# Tuning a nanobody against 3-methylmercaptopropionyl-CoA ligase

The target was 3-methylmercaptopropionyl-CoA ligase, or possibly one domain of it.

Target sequence: MINASGFKVWPREVEECLYEHPAVREAAVVGAPDPYRGETVLAYVSCKPGAQVDEAALTAHCRAALAVYKCPRHIHIVDELPKTATGKIQRHALRNALRTGPNT

Starting nanobody, numbered sequentially along the chain: QVQLVETGGGLVQAGGSLRLSCATSGFPARDRGMGWYRQAPGKERELVASILRTGATSYADSVKGRFTISRDNAKNTISLEMNSLKPDDTAVYYCNIGKRSYGEPDNWGQGTQVTVSS

Structure prediction before any mutation:
């Protein structure tokens, strides 16, 4: 559960929305620290082989399907999400990669 | 359980038109995003058109303005109208469904051959 400016956001609901796009192979939604909001909603997406989609298209899809406060602030399109040895997506690795900067 | 069956392929001269159809079973077409991929010999599959649950569509640059994807919820099908066909459009065309989660298997039809002669 992500707490974005007092709103509760469930990563699974946002992930299910992202997966509806036929280009999406993997999706993970995490809360990132935000000095202004407490937490913000971020998403990481990889594409199926031979598929392309940009951040703007996925953002528009989310805005059409979800309440505004649930929509990811940014959607990072990457080659592959980090996984455990058994093939499960490592959300903690994504959150840890976000923990940078002197005032965050 | 989920099945996808493509039809409508064939041989056509350059500049011609074809309409592909994908019959779906095991799920209502209105509940999922769906797309058309194609694969030419020796090449990777390429997503050429998609239609989302909301009805929003998108296209690969190589087919924009020539291909149109649509969905008929009553017939539980999606279609790809292909106009101004080029020899480079020659491929096996597959329909594909958006997943619901990471753990859901990716579902593909068997494909339909489109051949565009010059």
């Amino acid at each position: 559960m992500i707490n974005a400016s007092g709103f509760k956001v469930w990563p699974r609901e946002v992930e299910e929305c992202l997966y509806e796009h036929p280009a999406v192979r993997e999706a993970a939604v995490v809360g990132a620290p935000d000095p202004y909001r407490g937490e913000t909603v971020l998403a990481y997406v990889s594409c199926k082989p031979g598929a392309q989609v940009d951040e703007a298209a996925l953002t528009a899809h989310c805005r059409a399907a979800l309440a505004v406060y649930k929509c990811p602030r940014h959607i990072h399109i990457v080659d592959e999400l980090p996984k455990t040895a058994t093939g499960k997506i490592q959300r903690h690795a994504l959150r840890n990669a976000l923990r940078t900067g002197p005032n965050t | 359980q989920v099945q996808l069956v493509e039809t409508g392929g064939g041989l056509v001269q350059a500049g011609g038109s074809l309409r592909l159809s994908c019959a779906t079973s095991g799920f209502p077409a209105r509940d999922r995003g769906m797309g058309w991929y194609r694969q030419a010999p020796g090449k990777e599959r390429e997503l050429v058109a998609s239609i989302l649950r909301t009805g929003a569509t998108s296209y690969a640059d190589s087919v924009k303005g020539r291909f149109t994807i649509s969905r008929d919820n009553a017939k539980n099908t999606i279609s790809l109208e292909m106009n101004s066909l080029k020899p480079d459009d020659t491929a096996v065309y597959y329909c594909n469904i958006g997943k619901r989660s990471y753990g859901e298997p990716d579902n593909w039809g068997q494909g339909t051959q489109v051949t565009v002669s010059s």

All structures and binding changes here were computed, and none was checked by experiment.

## The loops facing the target's Glu20

The first candidate put serine in place of the binder's Ala56 in CDR2 and alanine in place of Gly98 in CDR3. Ala56 had no steady target contact, while Gly98 grazed the target's Tyr19, Glu20 and Pro22. Following these substitutions, predicted binding was reduced. Ser56 found no partner, Ala98 packed against Glu20, and the binder's Lys99 lost a backbone hydrogen bond to Tyr19. A methyl group may have suited that spot poorly, but the two substitutions could not be judged separately.

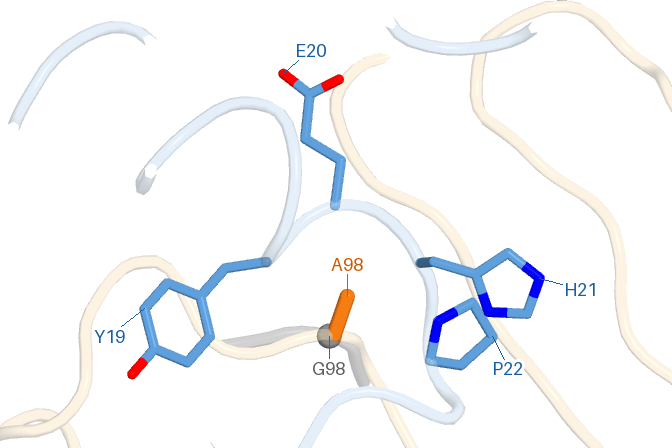
Alanine in place of Gly98 near the target's Tyr19, Glu20, His21 and Pro22, with the old side chain gray, the new one orange and target residues blue. The close-ups each come from a single predicted structure, whose polar contacts are dashed; the discussion ignores those that don't recur across predictions.

Next came methionine in place of Leu52, a CDR2 residue that packed against the target's His21 and His61. Were the binder to take it on, the expected result would be little change in binding. Met52 kept both contacts and also reached Glu20. One flexible, nonpolar side chain apparently covered the histidine rings about as well as another, and the starting design remained the baseline.

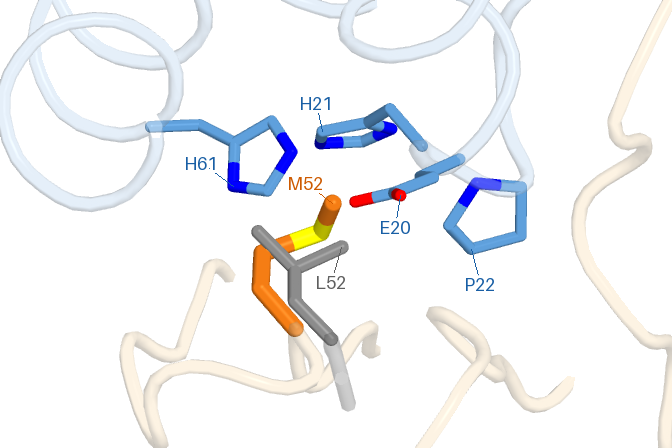
Methionine in place of Leu52, with the target's Glu20, His21, Pro22 and His61.

## Gly35 and the CDR3 loop

Another candidate combined isoleucine in place of Gly35 in CDR1 with threonine in place of Tyr102 in CDR3. Gly35 only brushed the target's Pro22. Tyr102 packed against Glu26, Lys83 and Ile89, and hydrogen-bonded to the Gly87 backbone and, through its own backbone, to Tyr19. In this variant, the binder's predicted hold was far weaker. No reliable bound arrangement emerged. Threonine may have been too short to reach the tyrosine's partners, isoleucine may have crowded Pro22, or both.

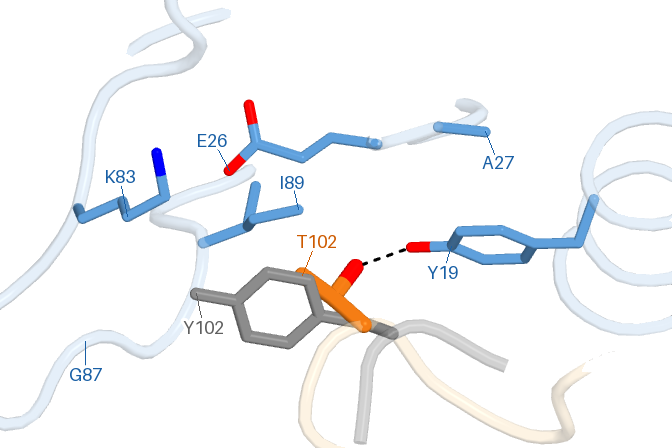
Threonine in place of Tyr102, with the target's Tyr19, Glu26, Lys83, Gly87 and Ile89.

Arginine in place of Tyr102 then changed the same well-connected residue on its own. This substitution largely spared predicted affinity. Arg102 packed against the target's Tyr19 and Ile89, kept the Gly87 hydrogen bond and formed a salt bridge with Glu26, while the binder's Gly33 gained a backbone hydrogen bond to Glu20. A long polar side chain could seemingly stand in for the aromatic ring, but the baseline kept its tyrosine.

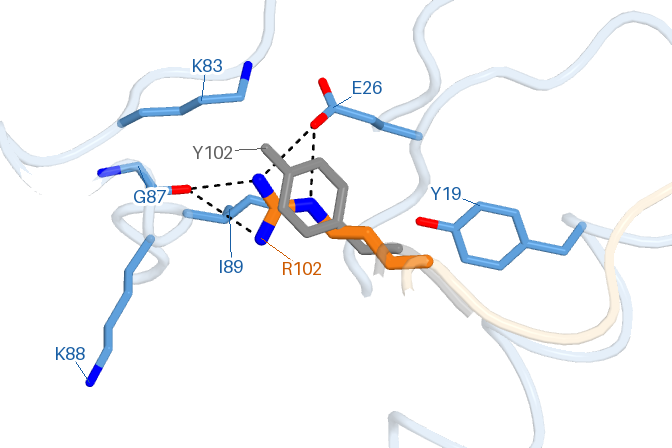
Arginine in place of Tyr102, with the target's Tyr19, Glu26, Lys83, Gly87 and Ile89.

The next candidate had leucine in place of Ile97, a CDR3 residue in only glancing contact with the target's Lys48. Following this substitution, modelled binding was enhanced. Leu97 touched Lys48 just as lightly, so the contacts did not explain the gain. This candidate became the baseline.

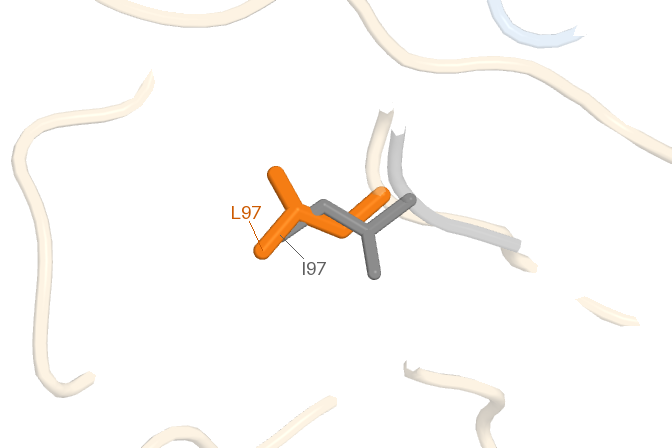
Leucine in place of Ile97, with no target residue near enough to be drawn.

On that background came valine in place of Thr54 in CDR2 and leucine in place of Gly98. Thr54 rested against the target's Ala64, and Gly98 still skimmed Tyr19, Glu20 and Pro22. Were the binder to take on both, the predicted result would be a large loss of binding. The complex could not be modelled with confidence. Valine is close to threonine in shape, which cast more suspicion on the bulky, nonpolar leucine, though the loss of the threonine hydroxyl could also have mattered.

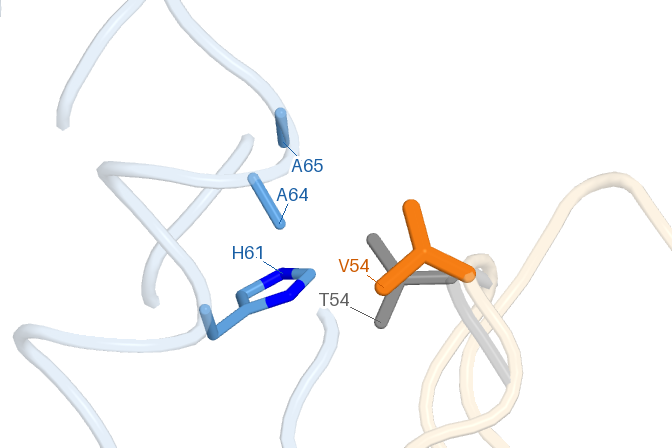
Valine in place of Thr54, overlaid on the baseline's pose beside the target's His61, Ala64 and Ala65.

Valine in place of Leu97 was then paired with asparagine in place of Gly98. The old residues made only light contact, Leu97 with the target's Lys48 and Gly98 with Tyr19, Glu20 and Pro22. In this variant, the binder's computed hold was far stronger, and it became the baseline.

Val97 had no steady target contact. Asn98, however, hydrogen-bonded to the backbones of Tyr19, His21 and Val24, made another hydrogen bond to Lys48, and packed against Tyr19. The binder's Tyr102 added packing against Gly87, while Lys99 gave up its backbone bond to Tyr19. An amide can both donate and accept hydrogen bonds, so asparagine probably satisfied polar groups that alanine and leucine could not. Still, it was never tested apart from Val97.

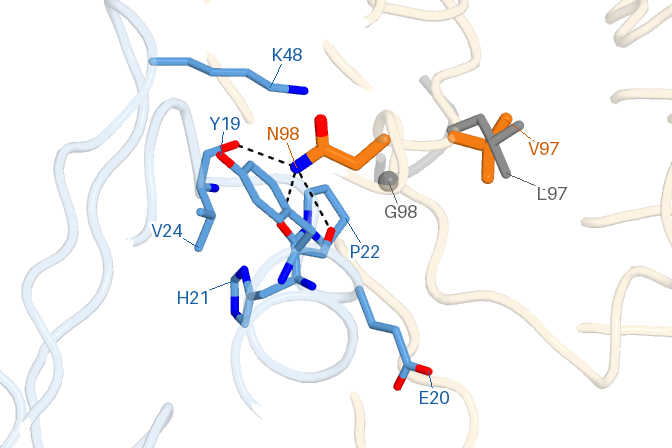
Asparagine in place of Gly98 and valine in place of Leu97, with the target's Tyr19, His21, Val24 and Lys48.

## Around the binder's Ser101 and Leu52

One candidate placed phenylalanine at both Gly35 and Ser101. The glycine lay lightly against the target's Pro22, and the serine, in CDR3, grazed Tyr19. The double substitution severely compromised predicted affinity. Phe35 packed on Pro22, Phe101 packed on Arg12, and the binder's Gly33, Leu52 and Arg53 gained contacts with Glu20. But the framework lost its grip in places: Tyr37 parted from the target's Pro22 backbone and Ala51, and Glu46 from Gly50. A ring at position 35 may have wedged the surfaces apart, although its effect was not isolated.

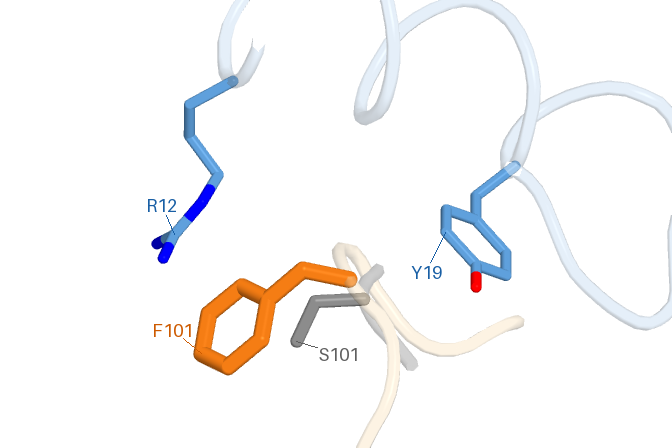
Phenylalanine in place of Ser101, with the target's Arg12 and Tyr19.

Glycine in place of Ser101 removed the small side chain beside the target's Tyr19. Following this substitution, predicted binding was essentially unaltered. Gly101 brushed Tyr19 much as serine had, suggesting that the hydroxyl contributed little. The baseline stayed as it was.

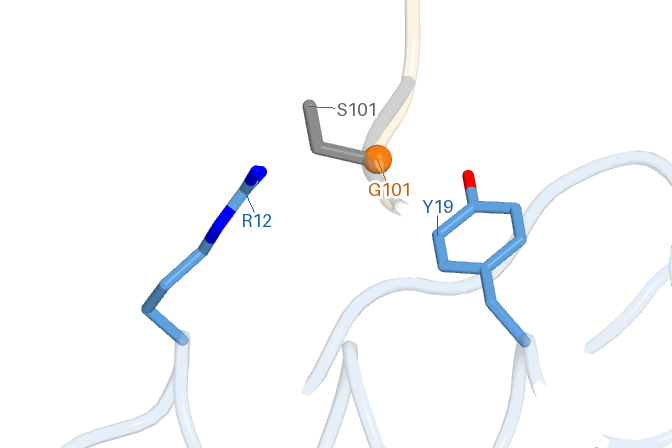
Glycine in place of Ser101, with the target's Arg12 and Tyr19.

Tyrosine in place of Ser101 brought a large ring to the same lightly engaged spot. Were the binder to adopt it, the expected result would be no real change in binding. Tyr101 packed against the target's Arg12 and Glu16 and hydrogen-bonded to Glu16, while neighboring Tyr102 lost its backbone bond to Tyr19. The gains and the loss may have cancelled, and the substitution was not kept. This tolerance for a ring also pointed to Phe35 as the likelier problem in the phenylalanine pair.

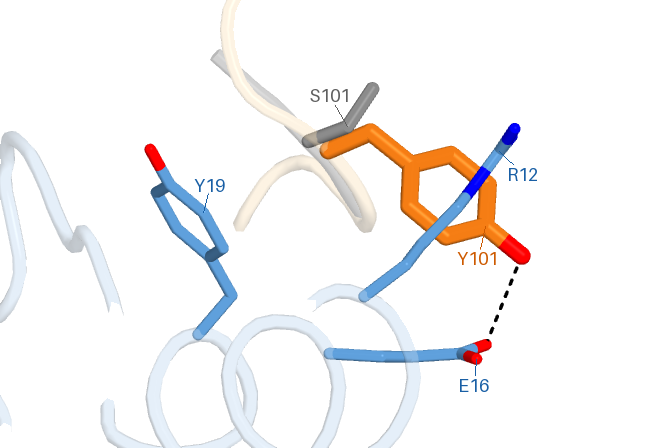
Tyrosine in place of Ser101, with the target's Arg12, Glu16 and Tyr19.

Back in CDR2, lysine went in place of Leu52, which packed against the target's His21 and His61. In this variant, the binder's modelled hold was far weaker. Lys52 hydrogen-bonded to His61 but lost the packing on both histidines. The binder's Lys99 gained a salt bridge and packing with Glu26, yet sat close to the like-charged Arg25. Framework residues Tyr37, Glu46 and Leu47 lost their packing on Ala51, Gly50 and Ala23, respectively. Since methionine had been tolerated, the likely trouble was a charge where nonpolar cover was needed, with effects that spread across the interface.

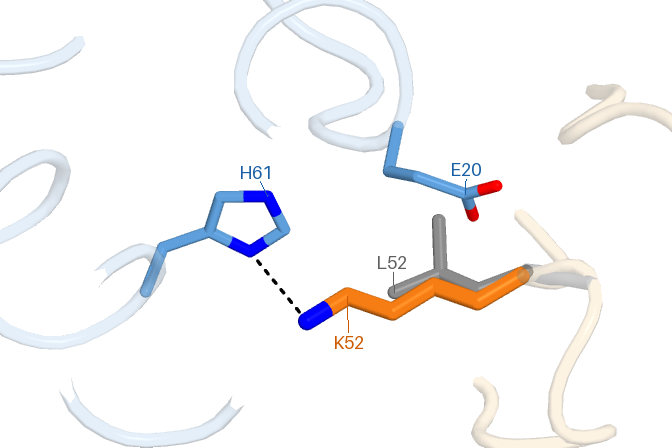
Lysine in place of Leu52 near the target's Glu20 and His61, with the earlier binder overlaid on the new pose.

Asparagine in place of Ser101 offered an amide where serine had skimmed the target's Tyr19. The substitution left predicted affinity about the same. Asn101 hydrogen-bonded to Arg12, but a bond at the rim of an interface competes with water and may have been worth little. Serine stayed in the baseline.

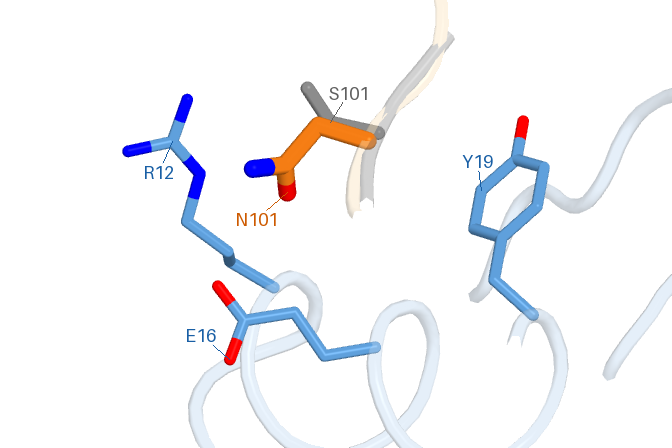
Asparagine in place of Ser101, with the target's Arg12, Glu16 and Tyr19.

## Around the target's charged side chains

Two CDR3 substitutions came together next, isoleucine in place of Arg100 and tyrosine in place of Asp106. Arg100 lightly touched the target's Glu16 and Tyr19, while Asp106 formed a salt bridge with Lys48. Following the pair, predicted binding was sharply reduced. Ile100 kept the same faint contacts, and Tyr106 packed against Lys48 with no charge to pair with it. The binder's Tyr37 and Glu46 also lost their packing on Ala51 and Gly50. The missing salt bridge was a plausible cause, though removing the arginine may have contributed.

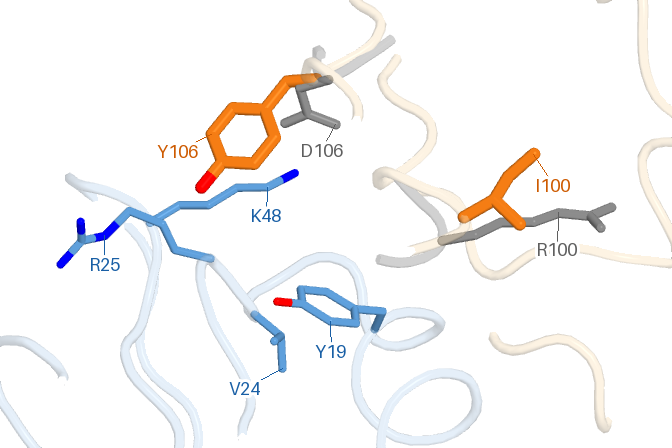
Isoleucine in place of Arg100 and tyrosine in place of Asp106, with the target's Tyr19, Val24, Arg25 and Lys48.

Another candidate carried asparagine in place of Gly33 in CDR1 and glutamate in place of Leu52. Gly33 grazed the target's Glu20 and Pro22, and Leu52 covered His21 and His61. Were the binder to take on both, the computed result would be a major loss of binding. No dependable pose was found. Like lysine, glutamate brought a charge to the histidine patch, and it might also have repelled Glu20. Crowding by Asn33 could not be ruled out.

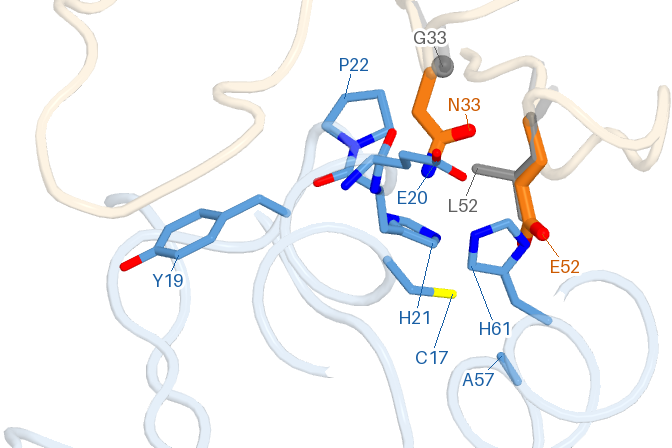
Glutamate in place of Leu52 and asparagine in place of Gly33, overlaid on the baseline's pose near the target's Glu20, His21, Pro22 and His61.

Glycine in place of Asp31 in CDR1 was combined with asparagine in place of Asp106. Asp31 made only slight contact with the target's Glu20, whereas Asp106 paired with Lys48. In this variant, the binder's predicted hold was much weaker. Gly31 stayed marginal, and Asn106 merely brushed Lys48. Asparagine keeps aspartate's shape without its charge, so this again suggested that the salt bridge mattered, although glycine could also have loosened CDR1.

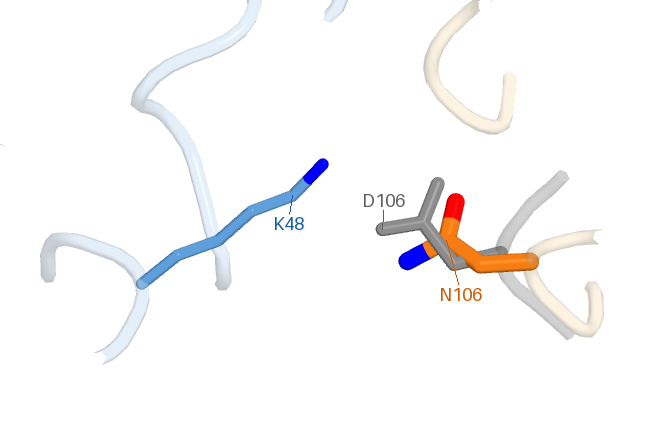
Asparagine in place of Asp106, with the target's Lys48.

Isoleucine in place of Ser101 put a branched, nonpolar group where serine had grazed the target's Tyr19. This substitution broadly spared modelled affinity. Ile101 packed against Glu16, and the binder's Tyr102 lost its backbone bond to Tyr19. As with tyrosine, the exchange seemed to come out even, and the baseline was retained.

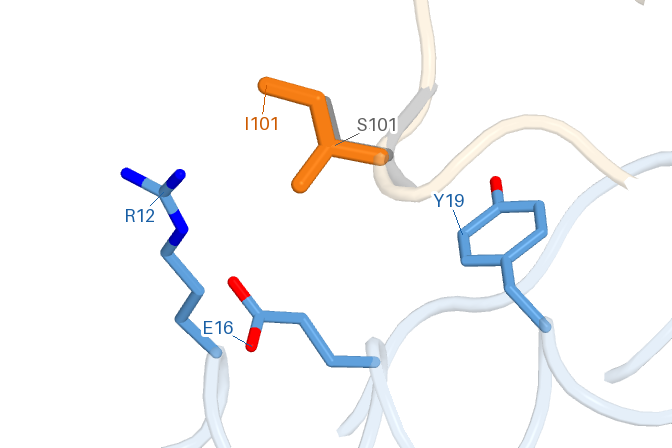
Isoleucine in place of Ser101, with the target's Arg12, Glu16 and Tyr19.

## The whole interface

The best design differed from the start only by valine in place of Ile97 and asparagine in place of Gly98. Its interface was modelled with confidence, and its predicted binding was far better than that of the starting nanobody.

Final sequence: QVQLVETGGGLVQAGGSLRLSCATSGFPARDRGMGWYRQAPGKERELVASILRTGATSYADSVKGRFTISRDNAKNTISLEMNSLKPDDTAVYYCNVNKRSYGEPDNWGQGTQVTVSS

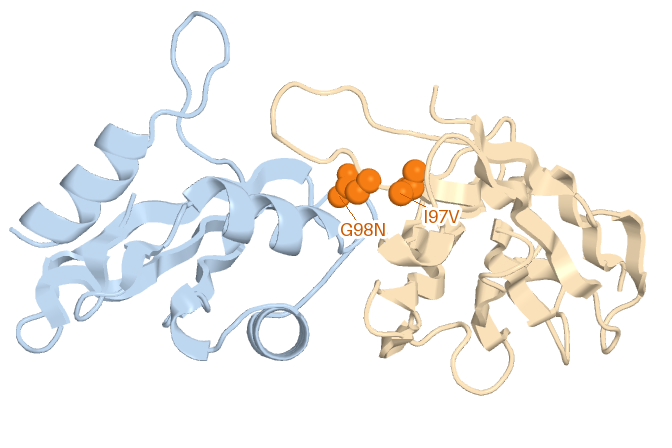
The final complex, with the target pale blue, the binder pale orange and the side chains that differ from the start shown as orange spheres.

## What the target wanted from a binder

The predictions favored a compact hydrogen-bonding side chain at binder position 98. Asparagine, alongside Val97, linked the target's backbone at Tyr19, His21 and Val24 with Lys48, whereas candidates with alanine or leucine there fared worse. Lys48 also took a hydrogen bond from the binder's Asn96 and a salt bridge from Asp106. Both candidates that removed this negative charge did badly, though each carried another substitution.

At position 52, the models favored leucine or methionine over a charged residue against the target's His21 and His61. At position 102, a long tyrosine or arginine could reach Glu26, Gly87 and Ile89. Position 101 accepted varied side chains without benefit, so extra contacts with Arg12 or Glu16 offered little.

The rest of the modelled interface lay mainly with the binder's Arg53, paired with Glu20; Lys99, against Tyr19 and Arg25; Ser50 and Thr54, on Pro22 and Ala64; and framework residues Tyr37, Glu46 and Leu47, along Pro22, Ala23, Gly50 and Ala51. Several of the poorest candidates lost part of that framework contact. The predictions favored preserving it and, more tentatively, avoiding added bulk at the binder's Gly33 and Gly35.